# Designing a nanobody against the dinitrogenase iron-molybdenum cofactor protein

The target, the dinitrogenase iron-molybdenum cofactor protein: MVRIAFASEESRGLDSRVSSHFGRCRYYIFVDVEDGEVKKVEVKENPYFDSHIPGAVPQFIAGEGADVIIAGSMGPRAVDWFMRLGVKPVVGVTGRIRDILNDYLSGRLEVTEPRGYRRRPEGFWY

The starting binder, a nanobody of 123 residues: QVQLVESGGGLVQAGGSLRLSCAASGSIIRTYGLGWYRQAPGKERELVAAISKKGNTPYADSVKGRFTISRDNAKNTVYLQMNSLKPEDTAVYYCNFFVESPGPRRPITDLYWGKGTPVTVSS

Predicted structure:
């Protein structure tokens, strides 16, 4: 079972679009996947939509039990916190969550993730 | 109703130690996703230390090696041991975590914040 979090401005489950920013979005869409199949979809409001506390969104996403966070962008401090909390950040993604999820599960999603935990935990930001 | 209360703050000279506590009270099944934050005057609040749901204990770089987060699940209490304190550690310290509590049909999980405990580190 893998739990994937998507940043979104919409509350329409898998029909929602991914937000361009991981932490300034209104909603997070949590998707539980097992054996390539969606088992659960949950929509939750961002408790920090109106407050910008460094580290708080990564702590929230990790506290919800997510293994992966997918968004259009996030800064290197956020990437560092996600990695330290055991959440894999995936950025540079746009479009409908259903389509992105299918691409991710099939290995067709061409996004960078941190390579090697020793040197570049933020790996995606140049 | 659930409440988080921080304690253990105070005035200490540089190089000293303090131990902060954050206790949850009320109708509680379990707590998780624990974090300590701090806010210095004129600065934004920032995450200092956390305990992830998976058991990782990450720290901000500014406190790594000096601060230790720990918890006592029997008491629903989280601790922050602060050693080798510096004037730059002066701030109000806040805890937060998720609390699972009884609900009408099933347990409800909500995020709770404490009210803060001030720490002053003098030269």
């Amino acid at each position: 079972m893998v739990r994937i979090a998507f940043a979104s401005e919409e509350s329409r489950g898998l029909d929602s679009r991914v937000s361009s920013h991981f932490g300034r979005c209104r909603y997070y869409i949590f998707v539980d996947v097992e054996d390539g199949e969606v088992k659960k979809v949950e929509v939750k409001e961002n408790p920090y939509f109106d407050s910008h506390i460094p580290g708080a969104v990564p702590q929230f996403i990790a506290g919800e039990g997510a293994d992966v966070i997918i968004a259009g962008s996030m800064g290197p401090r956020a990437v560092d916190w996600f990695m330290r909390l055991g959440v894999k950040p995936v950025v540079g993604v746009t479009g409908r969550i259903r389509d992105i999820l299918n691409d991710y599960l099939s290995g067709r999603l061409e996004v960078t993730e941190p390579r090697g935990y020793r040197r570049r935990p933020e790996g995606f930001w140049y | 109703q659930v409440q988080l209360v921080e304690s253990g703050g105070g005035l200490v000279q540089a190089g000293g130690s303090l131990r902060l506590s954050c206790a949850a009270s009320g109708s509680i099944i379990r707590t998780y996703g624990l974090g300590w934050y701090r806010q210095a005057p004129g600065k934004e609040r920032e995450l200092v230390a956390a305990i992830s749901k998976k058991g990782n204990t990450p720290y901000a770089d500014s406190v790594k090696g000096r601060f230790t987060i720990s918890r006592d699940n029997a008491k629903n209490t989280v601790y922050l041991q602060m050693n080798s304190l510096k004037p730059e550690d002066t701030a109000v310290y806040y805890c937060n975590f998720f609390v699972e509590s009884p609900g009408p049909r099933r347990p409800i999980t909500d995020l709770y914040w404490g009210k803060g405990t001030p720490v002053t580190v003098s030269s």

The site spans two helical stretches of the target, one bearing A56, Q59, F60 and G63 and the other W81, R84 and L85, along with loop residues such as P47, Y48, I53 and D67. In the starting design, the nanobody's framework Y37 hydrogen-bonds to target Q59, its CDR2 loop lies against target W81, R84 and L85, and its CDR3 loop covers target P47, Y48 and F60. Salt bridges join binder K54 to target D67 and binder D61 to target R84.

Residues are numbered sequentially along each chain, without an antibody numbering scheme. Every structure and outcome here is a computed prediction, and none was measured in an experiment. Each trial alters the best design so far, called the incumbent, and is compared with it.

1. Binder K53 in CDR2 only grazes target A62, G63 and G65, and binder P107 in CDR3 has no lasting contact with the target. What happens with K53→Y and P107→S? The pair is predicted to be helpful, and both substitutions enter the incumbent. Y53 rests against target G63 and G65, while S107 still finds no steady partner. Glycines leave their backbone exposed, which plausibly suits a flat aromatic ring, but the trial does not separate the two changes.

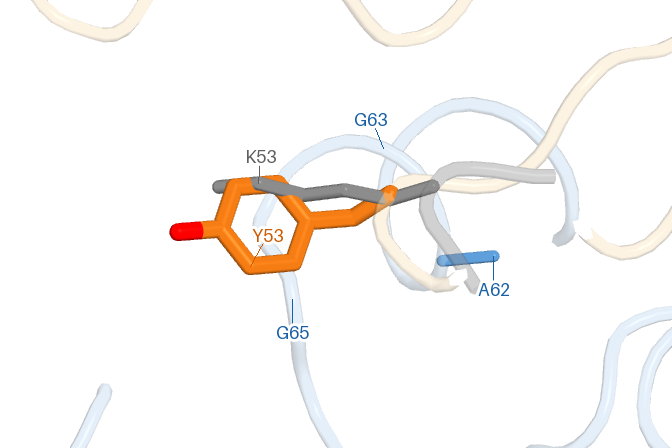
Binder K53→Y beside target A62, G63 and G65, with the old side chain in gray, the new one in orange and the target's residues in blue. Only one of the repeated predictions is pictured each time, with dashes for its possible hydrogen bonds; the text counts only contacts that most of the models share.

2. In CDR1, binder Y32 lies against target G63, and binder L34 brushes target Q59. How does the design fare with Y32→N and L34→M? Together they are predicted to be harmless but bring no gain, so the incumbent stays. N32 only skims G63, and M34 remains at the edge of Q59. Elsewhere, binder K54 gains a hydrogen bond to the backbone of target G86, while the backbone of binder G33 loses its bond to target Q59. These and other gains and losses may roughly cancel.

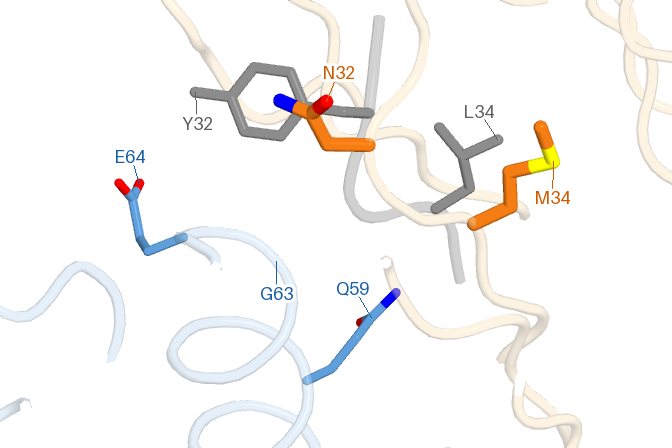
Binder Y32→N and L34→M with target Q59, G63 and E64.

3. Binder Y53 rests on target G63 and G65. What does the larger ring of Y53→W do here? The substitution is predicted to be very harmful and is dropped. W53 keeps the contact with G65 but not with G63, and binder F98 also comes away from target G63. New contacts appear between binder Y32 and target E64 and between binder E44 and target P54. The ring may fit poorly in this particular incumbent, though the contacts do not explain so large a loss.

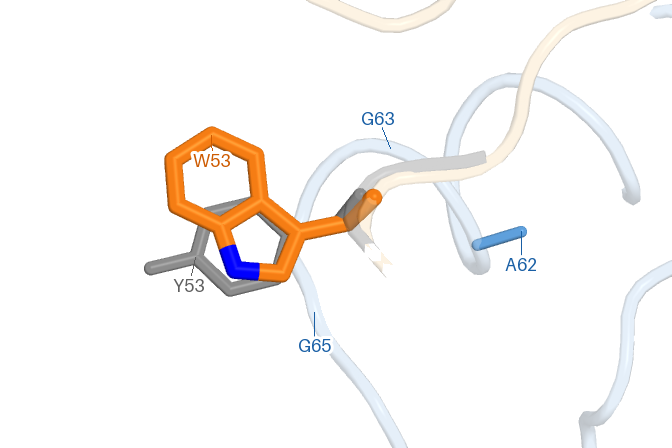
Binder Y53→W with target A62, G63 and G65.

4. What if Y32→N is made by itself, replacing the binder ring that lies on target G63? This is predicted to be strongly harmful, and Y32 stays. The nanobody no longer takes up a reliable position on the target, perhaps because a small amide cannot replace the ring's broad surface. The variant differs from that of trial 2 only at binder position 34, so M34 appears to have compensated there, although its light contact with the target does not show how.

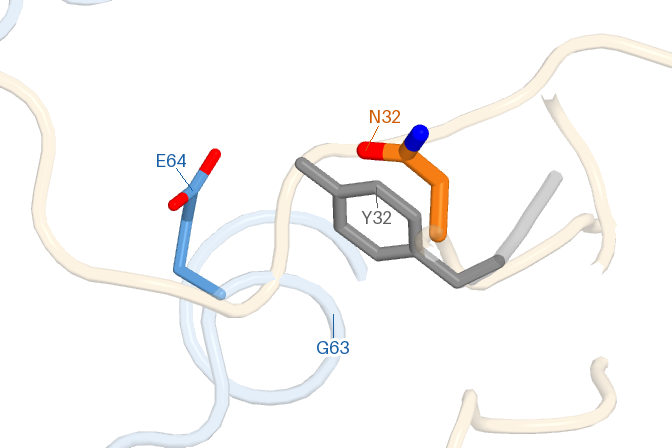
Binder Y32→N, laid onto the incumbent's pose, with target G63 and E64.

5. Binder S52 just reaches target A62 and L85, while binder F98 presses against target F60 and G63. How do S52→N and F98→H perform together? The combination is predicted to be very harmful, and neither is kept. No dependable arrangement of the complex emerges. Asparagine may be too bulky for the serine's place, and histidine puts a polar ring against a hydrophobic one. Either or both could be responsible.

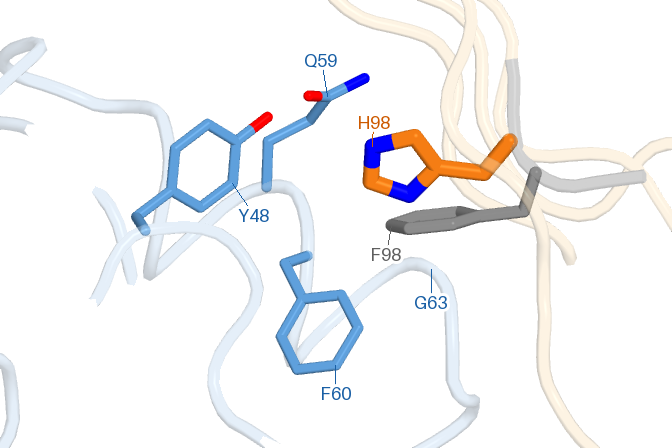
Binder F98→H with target Y48, Q59, F60 and G63.

6. Binder P58 in CDR2 sits against target W81, R84 and L85. What follows when P58→G removes its side chain? The substitution is predicted to be very helpful, and it joins Y53 and S107 in the incumbent. G58 makes only glancing contact with those same target residues. Binder A50 now meets target L85, binder Y32 reaches target E64, and binder E44 meets target P54, while binder F98 leaves target G63 and binder W113 leaves target Y48. A likely reading is that removing the rigid proline lets the whole nanobody settle differently. A residue can touch the target extensively and still hold a design back.

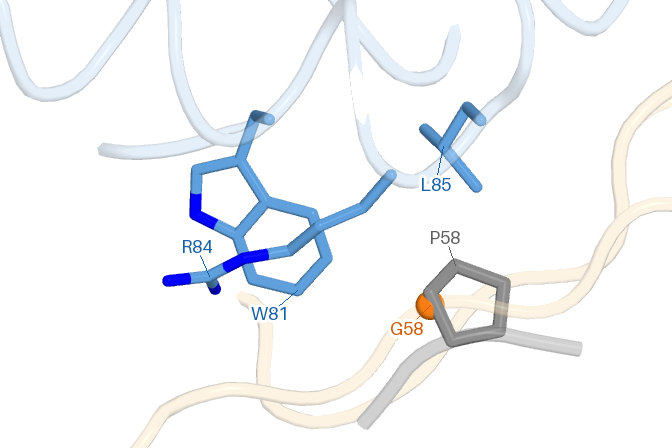
Binder P58→G with target W81, R84 and L85.

7. Binder Y32 now lies on target G63 and E64 and hydrogen-bonds to E64, and binder S52 fits against target A62. What is the effect of Y32→N with S52→N? They are predicted to be severely harmful, so the incumbent stands. The variant cannot be placed on the target with confidence. Asparagine at 32 probably lacks the tyrosine's reach, and at 52 it may crowd A62, but their shares of the loss are unknown.

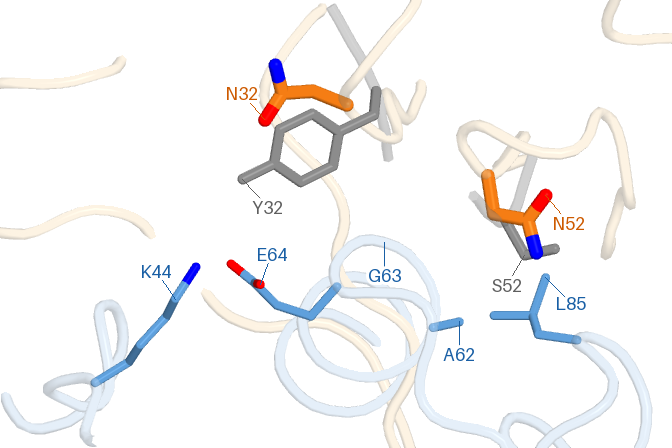
Binder Y32→N and S52→N, laid onto the incumbent's pose, with target K44, A62, G63, E64 and L85.

8. With G58 in the binder, its S52 contacts target A62 and its F98 contacts target F60. How do S52→N and F98→H fare in this setting? Once more the pair is predicted to be very harmful and is discarded. The binding geometry is again uncertain, which suggests that any freedom the glycine provides is not enough to accommodate these changes together.

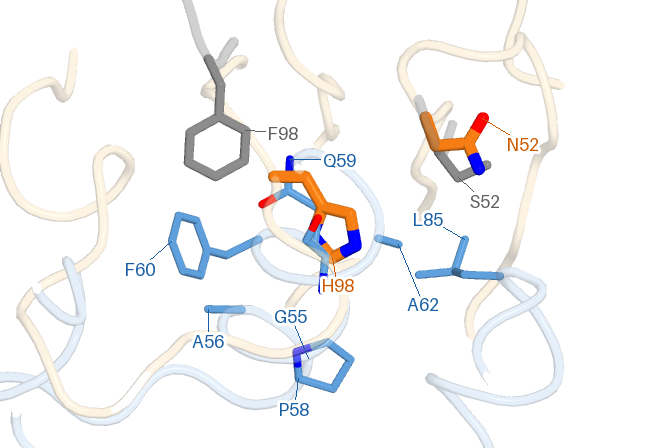
Binder S52→N and F98→H, laid onto the incumbent's pose, with target residues including Q59, F60, A62 and L85.

9. Binder Y32 covers target G63 and hydrogen-bonds to target E64, and binder G58 lightly touches target W81, R84 and L85. What comes of removing a hydroxyl with Y32→F and adding a small side chain with G58→S? These modest changes are predicted to be highly harmful, and neither is carried forward. No trustworthy pose results. Phenylalanine cannot form a side-chain hydrogen bond with E64, and serine restricts the backbone more than glycine does, so each is a plausible cause.

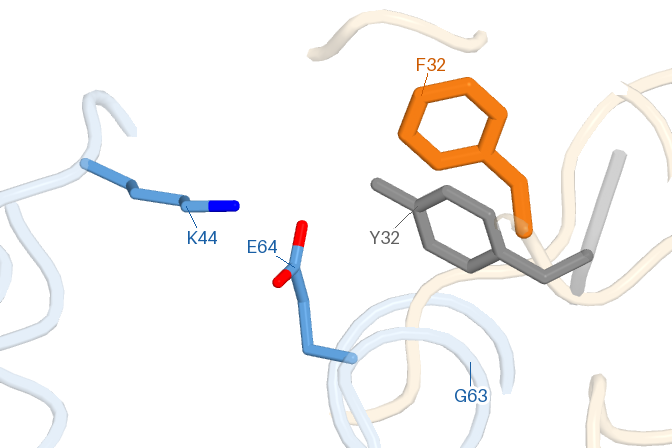
Binder Y32→F, laid onto the incumbent's pose, with target K44, G63 and E64.

10. Binder F98 leans on target F60. What does F98→L do, keeping the position hydrophobic while removing the ring? Leucine is predicted to be very harmful, and F98 remains. The nanobody has no well-defined placement afterward. Because this substitution stands alone, it suggests that hydrophobicity is not sufficient here and that the size or flat face of phenylalanine matters.

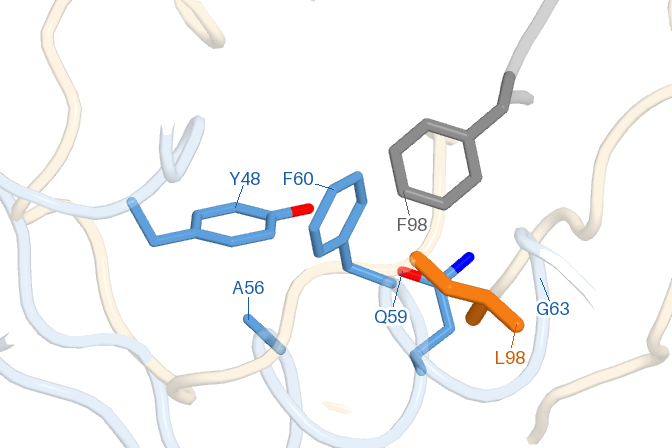
Binder F98→L, laid onto the incumbent's pose, with target Y48, A56, Q59, F60 and G63.

11. Binder T31 has no consistent partner on the target, and binder L111 rests on target Y48. Where do T31→I and L111→E lead? The pair is predicted to be strongly harmful, leaving the incumbent unchanged. The modelled complex is too uncertain to show new contacts. A charged glutamate may be costly against the ring of Y48, though an effect of isoleucine on CDR1 cannot be excluded.

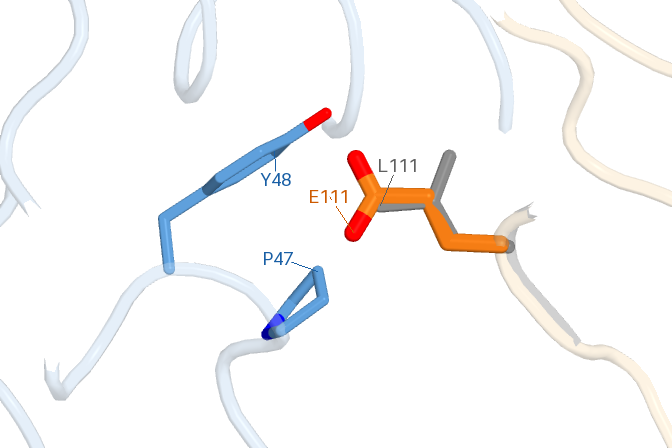
Binder L111→E, laid onto the incumbent's pose, with target P47 and Y48.

12. Binder Y53 lies on target G63 and G65 and shares a backbone hydrogen bond with target A62, while binder L111 touches target Y48. What about Y53→W together with L111→M? This pair is predicted to be helpful, and both pass into the incumbent. W53 keeps the bond to A62 and the contact with G65, but not the one with G63. M111 spans target P47 as well as Y48. Binder N96 gains a backbone hydrogen bond to target Q59, and binder E44 leaves target P54. Flexible, nonpolar methionine may follow the P47 and Y48 surface better than leucine does. Since both G58 and M111 are new relative to trial 3, tryptophan could be useful here, or merely tolerated.

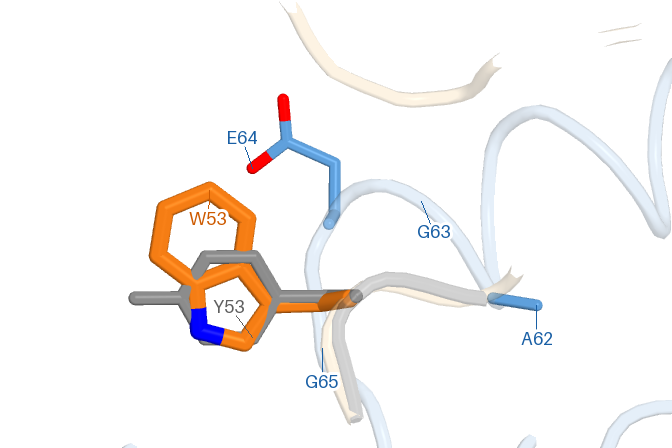
Binder Y53→W with target A62, G63, E64 and G65.

13. The backbone of binder Y59 hydrogen-bonds to target R84, and the backbone of binder S107 now pairs with that of target E45. What happens when Y59→R and S107→G change their side chains? The result is predicted to be very harmful and is set aside. R59 retains the bond to R84, but G107 loses the pairing with E45 and only brushes target K44. Glycine may loosen this part of CDR3, or the new arginine may be unfavorable near the positive R84.

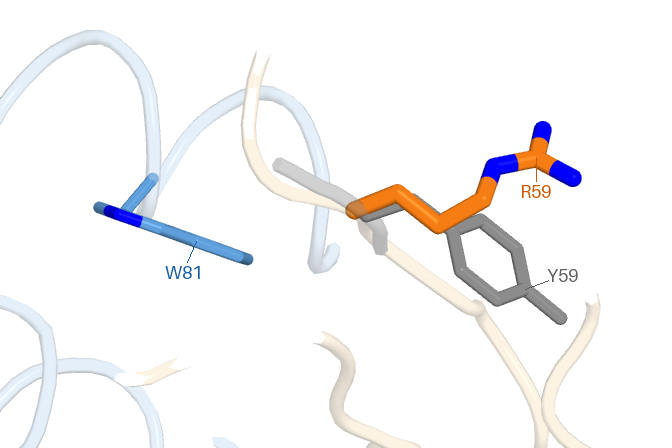
Binder Y59→R with target W81.

14. Binder Y32 still lies across target G63 and E64, with a hydrogen bond to the latter. How does Y32→P fare? It is predicted to be harmful, so tyrosine is retained. P32 scarcely reaches G63. Backbone hydrogen bonds from binder G33 and N96 to target Q59 disappear, as does the one between binder S107 and target E45. Binder K54 gains contact with target G65 and binder T109 bonds to target K44, apparently too little to make up for the missing ring and bonds.

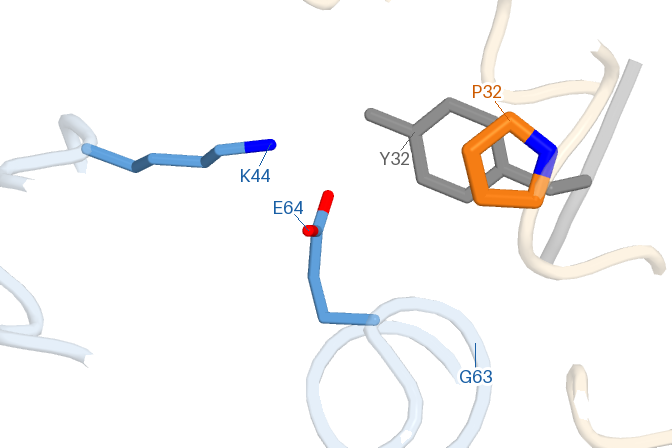
Binder Y32→P with target K44, G63 and E64.

15. Binder S107 meets the target's strand at E45, backbone to backbone. What does a larger, nonpolar residue do in S107→L? The substitution is predicted to be highly harmful, and serine stays. No convincing pose is found. Leucine may crowd the strand or reshape the loop, so the side chain seems to matter even where the backbone makes the bond.

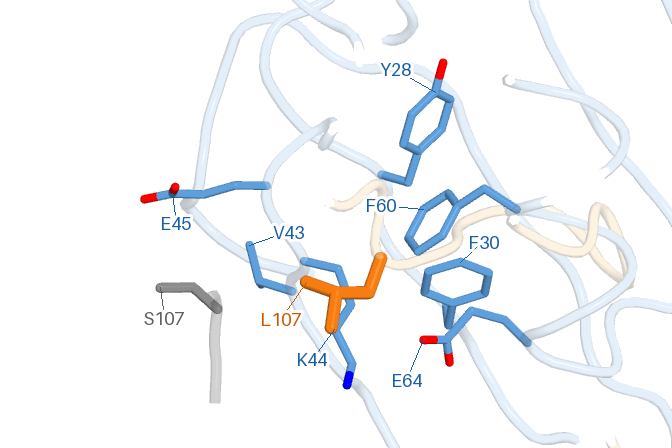
Binder S107→L, laid onto the incumbent's pose, with target residues including V43, K44, E45, F60 and E64.

16. In the present incumbent, binder F98 nestles among target P47, Y48 and F60. How does F98→L do in these surroundings? As in trial 10, it is predicted to be very harmful and is not adopted. The nanobody's position again becomes uncertain, probably because the smaller, branched side chain cannot fill the space the ring occupies.

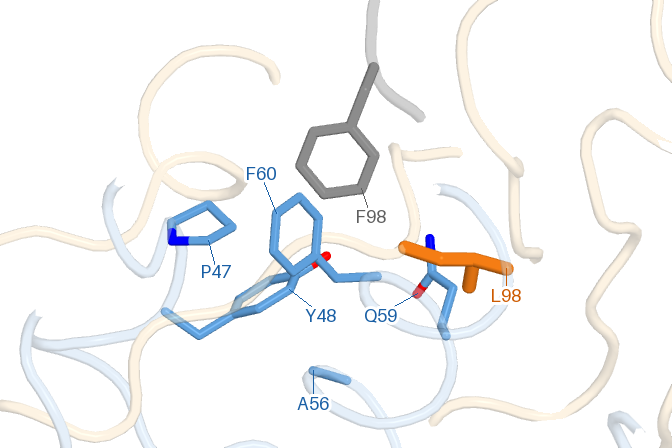
Binder F98→L, laid onto the incumbent's pose, with target P47, Y48, A56, Q59 and F60.

17. What if F98→M replaces that same binder ring, set against target P47, Y48 and F60, with a long, flexible side chain? Methionine is predicted to be strongly harmful as well, and the incumbent holds. The nanobody shifts, with M98 touching target F60 and G63 but no longer P47 or Y48. Binder Y32 loses its hold on target E64, and binder G33 loses its backbone bond to target Q59. The phenylalanine ring thus appears to help position CDR1 as well as its own loop.

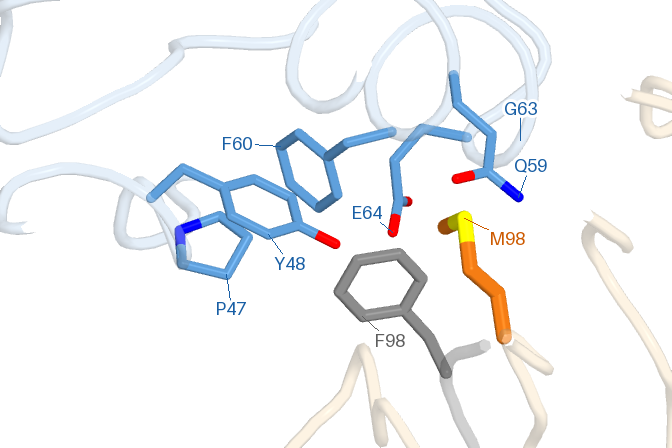
Binder F98→M with target P47, Y48, Q59, F60, G63 and E64.

The best design overall is the incumbent from trial 12: QVQLVESGGGLVQAGGSLRLSCAASGSIIRTYGLGWYRQAPGKERELVAAISWKGNTGYADSVKGRFTISRDNAKNTVYLQMNSLKPEDTAVYYCNFFVESPGPRRSITDMYWGKGTPVTVSS

It differs from the start by K53→W, P58→G, P107→S and L111→M. Taken together, these substitutions are predicted to be very helpful, and the interface is modelled with confidence.

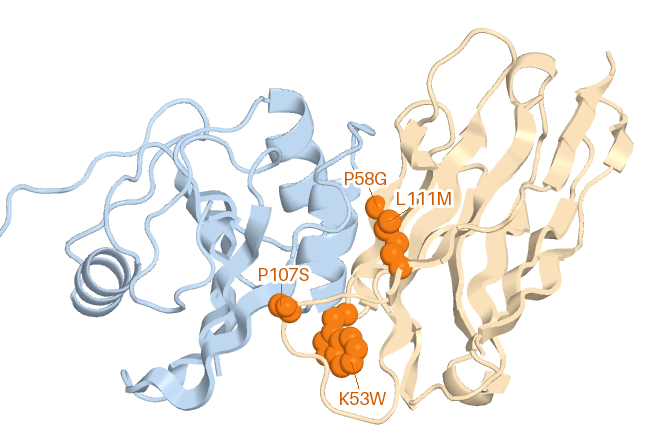
The whole final complex, with the target in pale blue, the binder in pale orange and the side chains that differ from the start as orange spheres.

The predictions favor a binder with phenylalanine at 98, against target P47, Y48 and F60, and tyrosine at 32, covering target G63 and bonding to E64. They favor glycine over proline at binder position 58, the only improvement traced to a single substitution. On evidence from paired changes, they also favor an aromatic residue at 53 over target G65, methionine at 111 beside target P47 and Y48, and a small serine at 52 against target A62. Serine suits binder position 107, whose backbone pairs with target E45. Around these lie contacts that no trial tests directly: binder G33, Y37 and N96 hydrogen-bond to target Q59, binder L47 rests on target G55 and W81, and binder K54 and D61 form salt bridges with target D67 and R84, respectively.

The predictions disfavor leucine or methionine at binder position 98, leucine at 107, proline at 32, and asparagine at 32 unless M34 accompanies it. Binder I31, F32, N52, S58, R59, H98, G107 and E111 appear only in pairs predicted to be very harmful, so they call for caution although none can be blamed individually.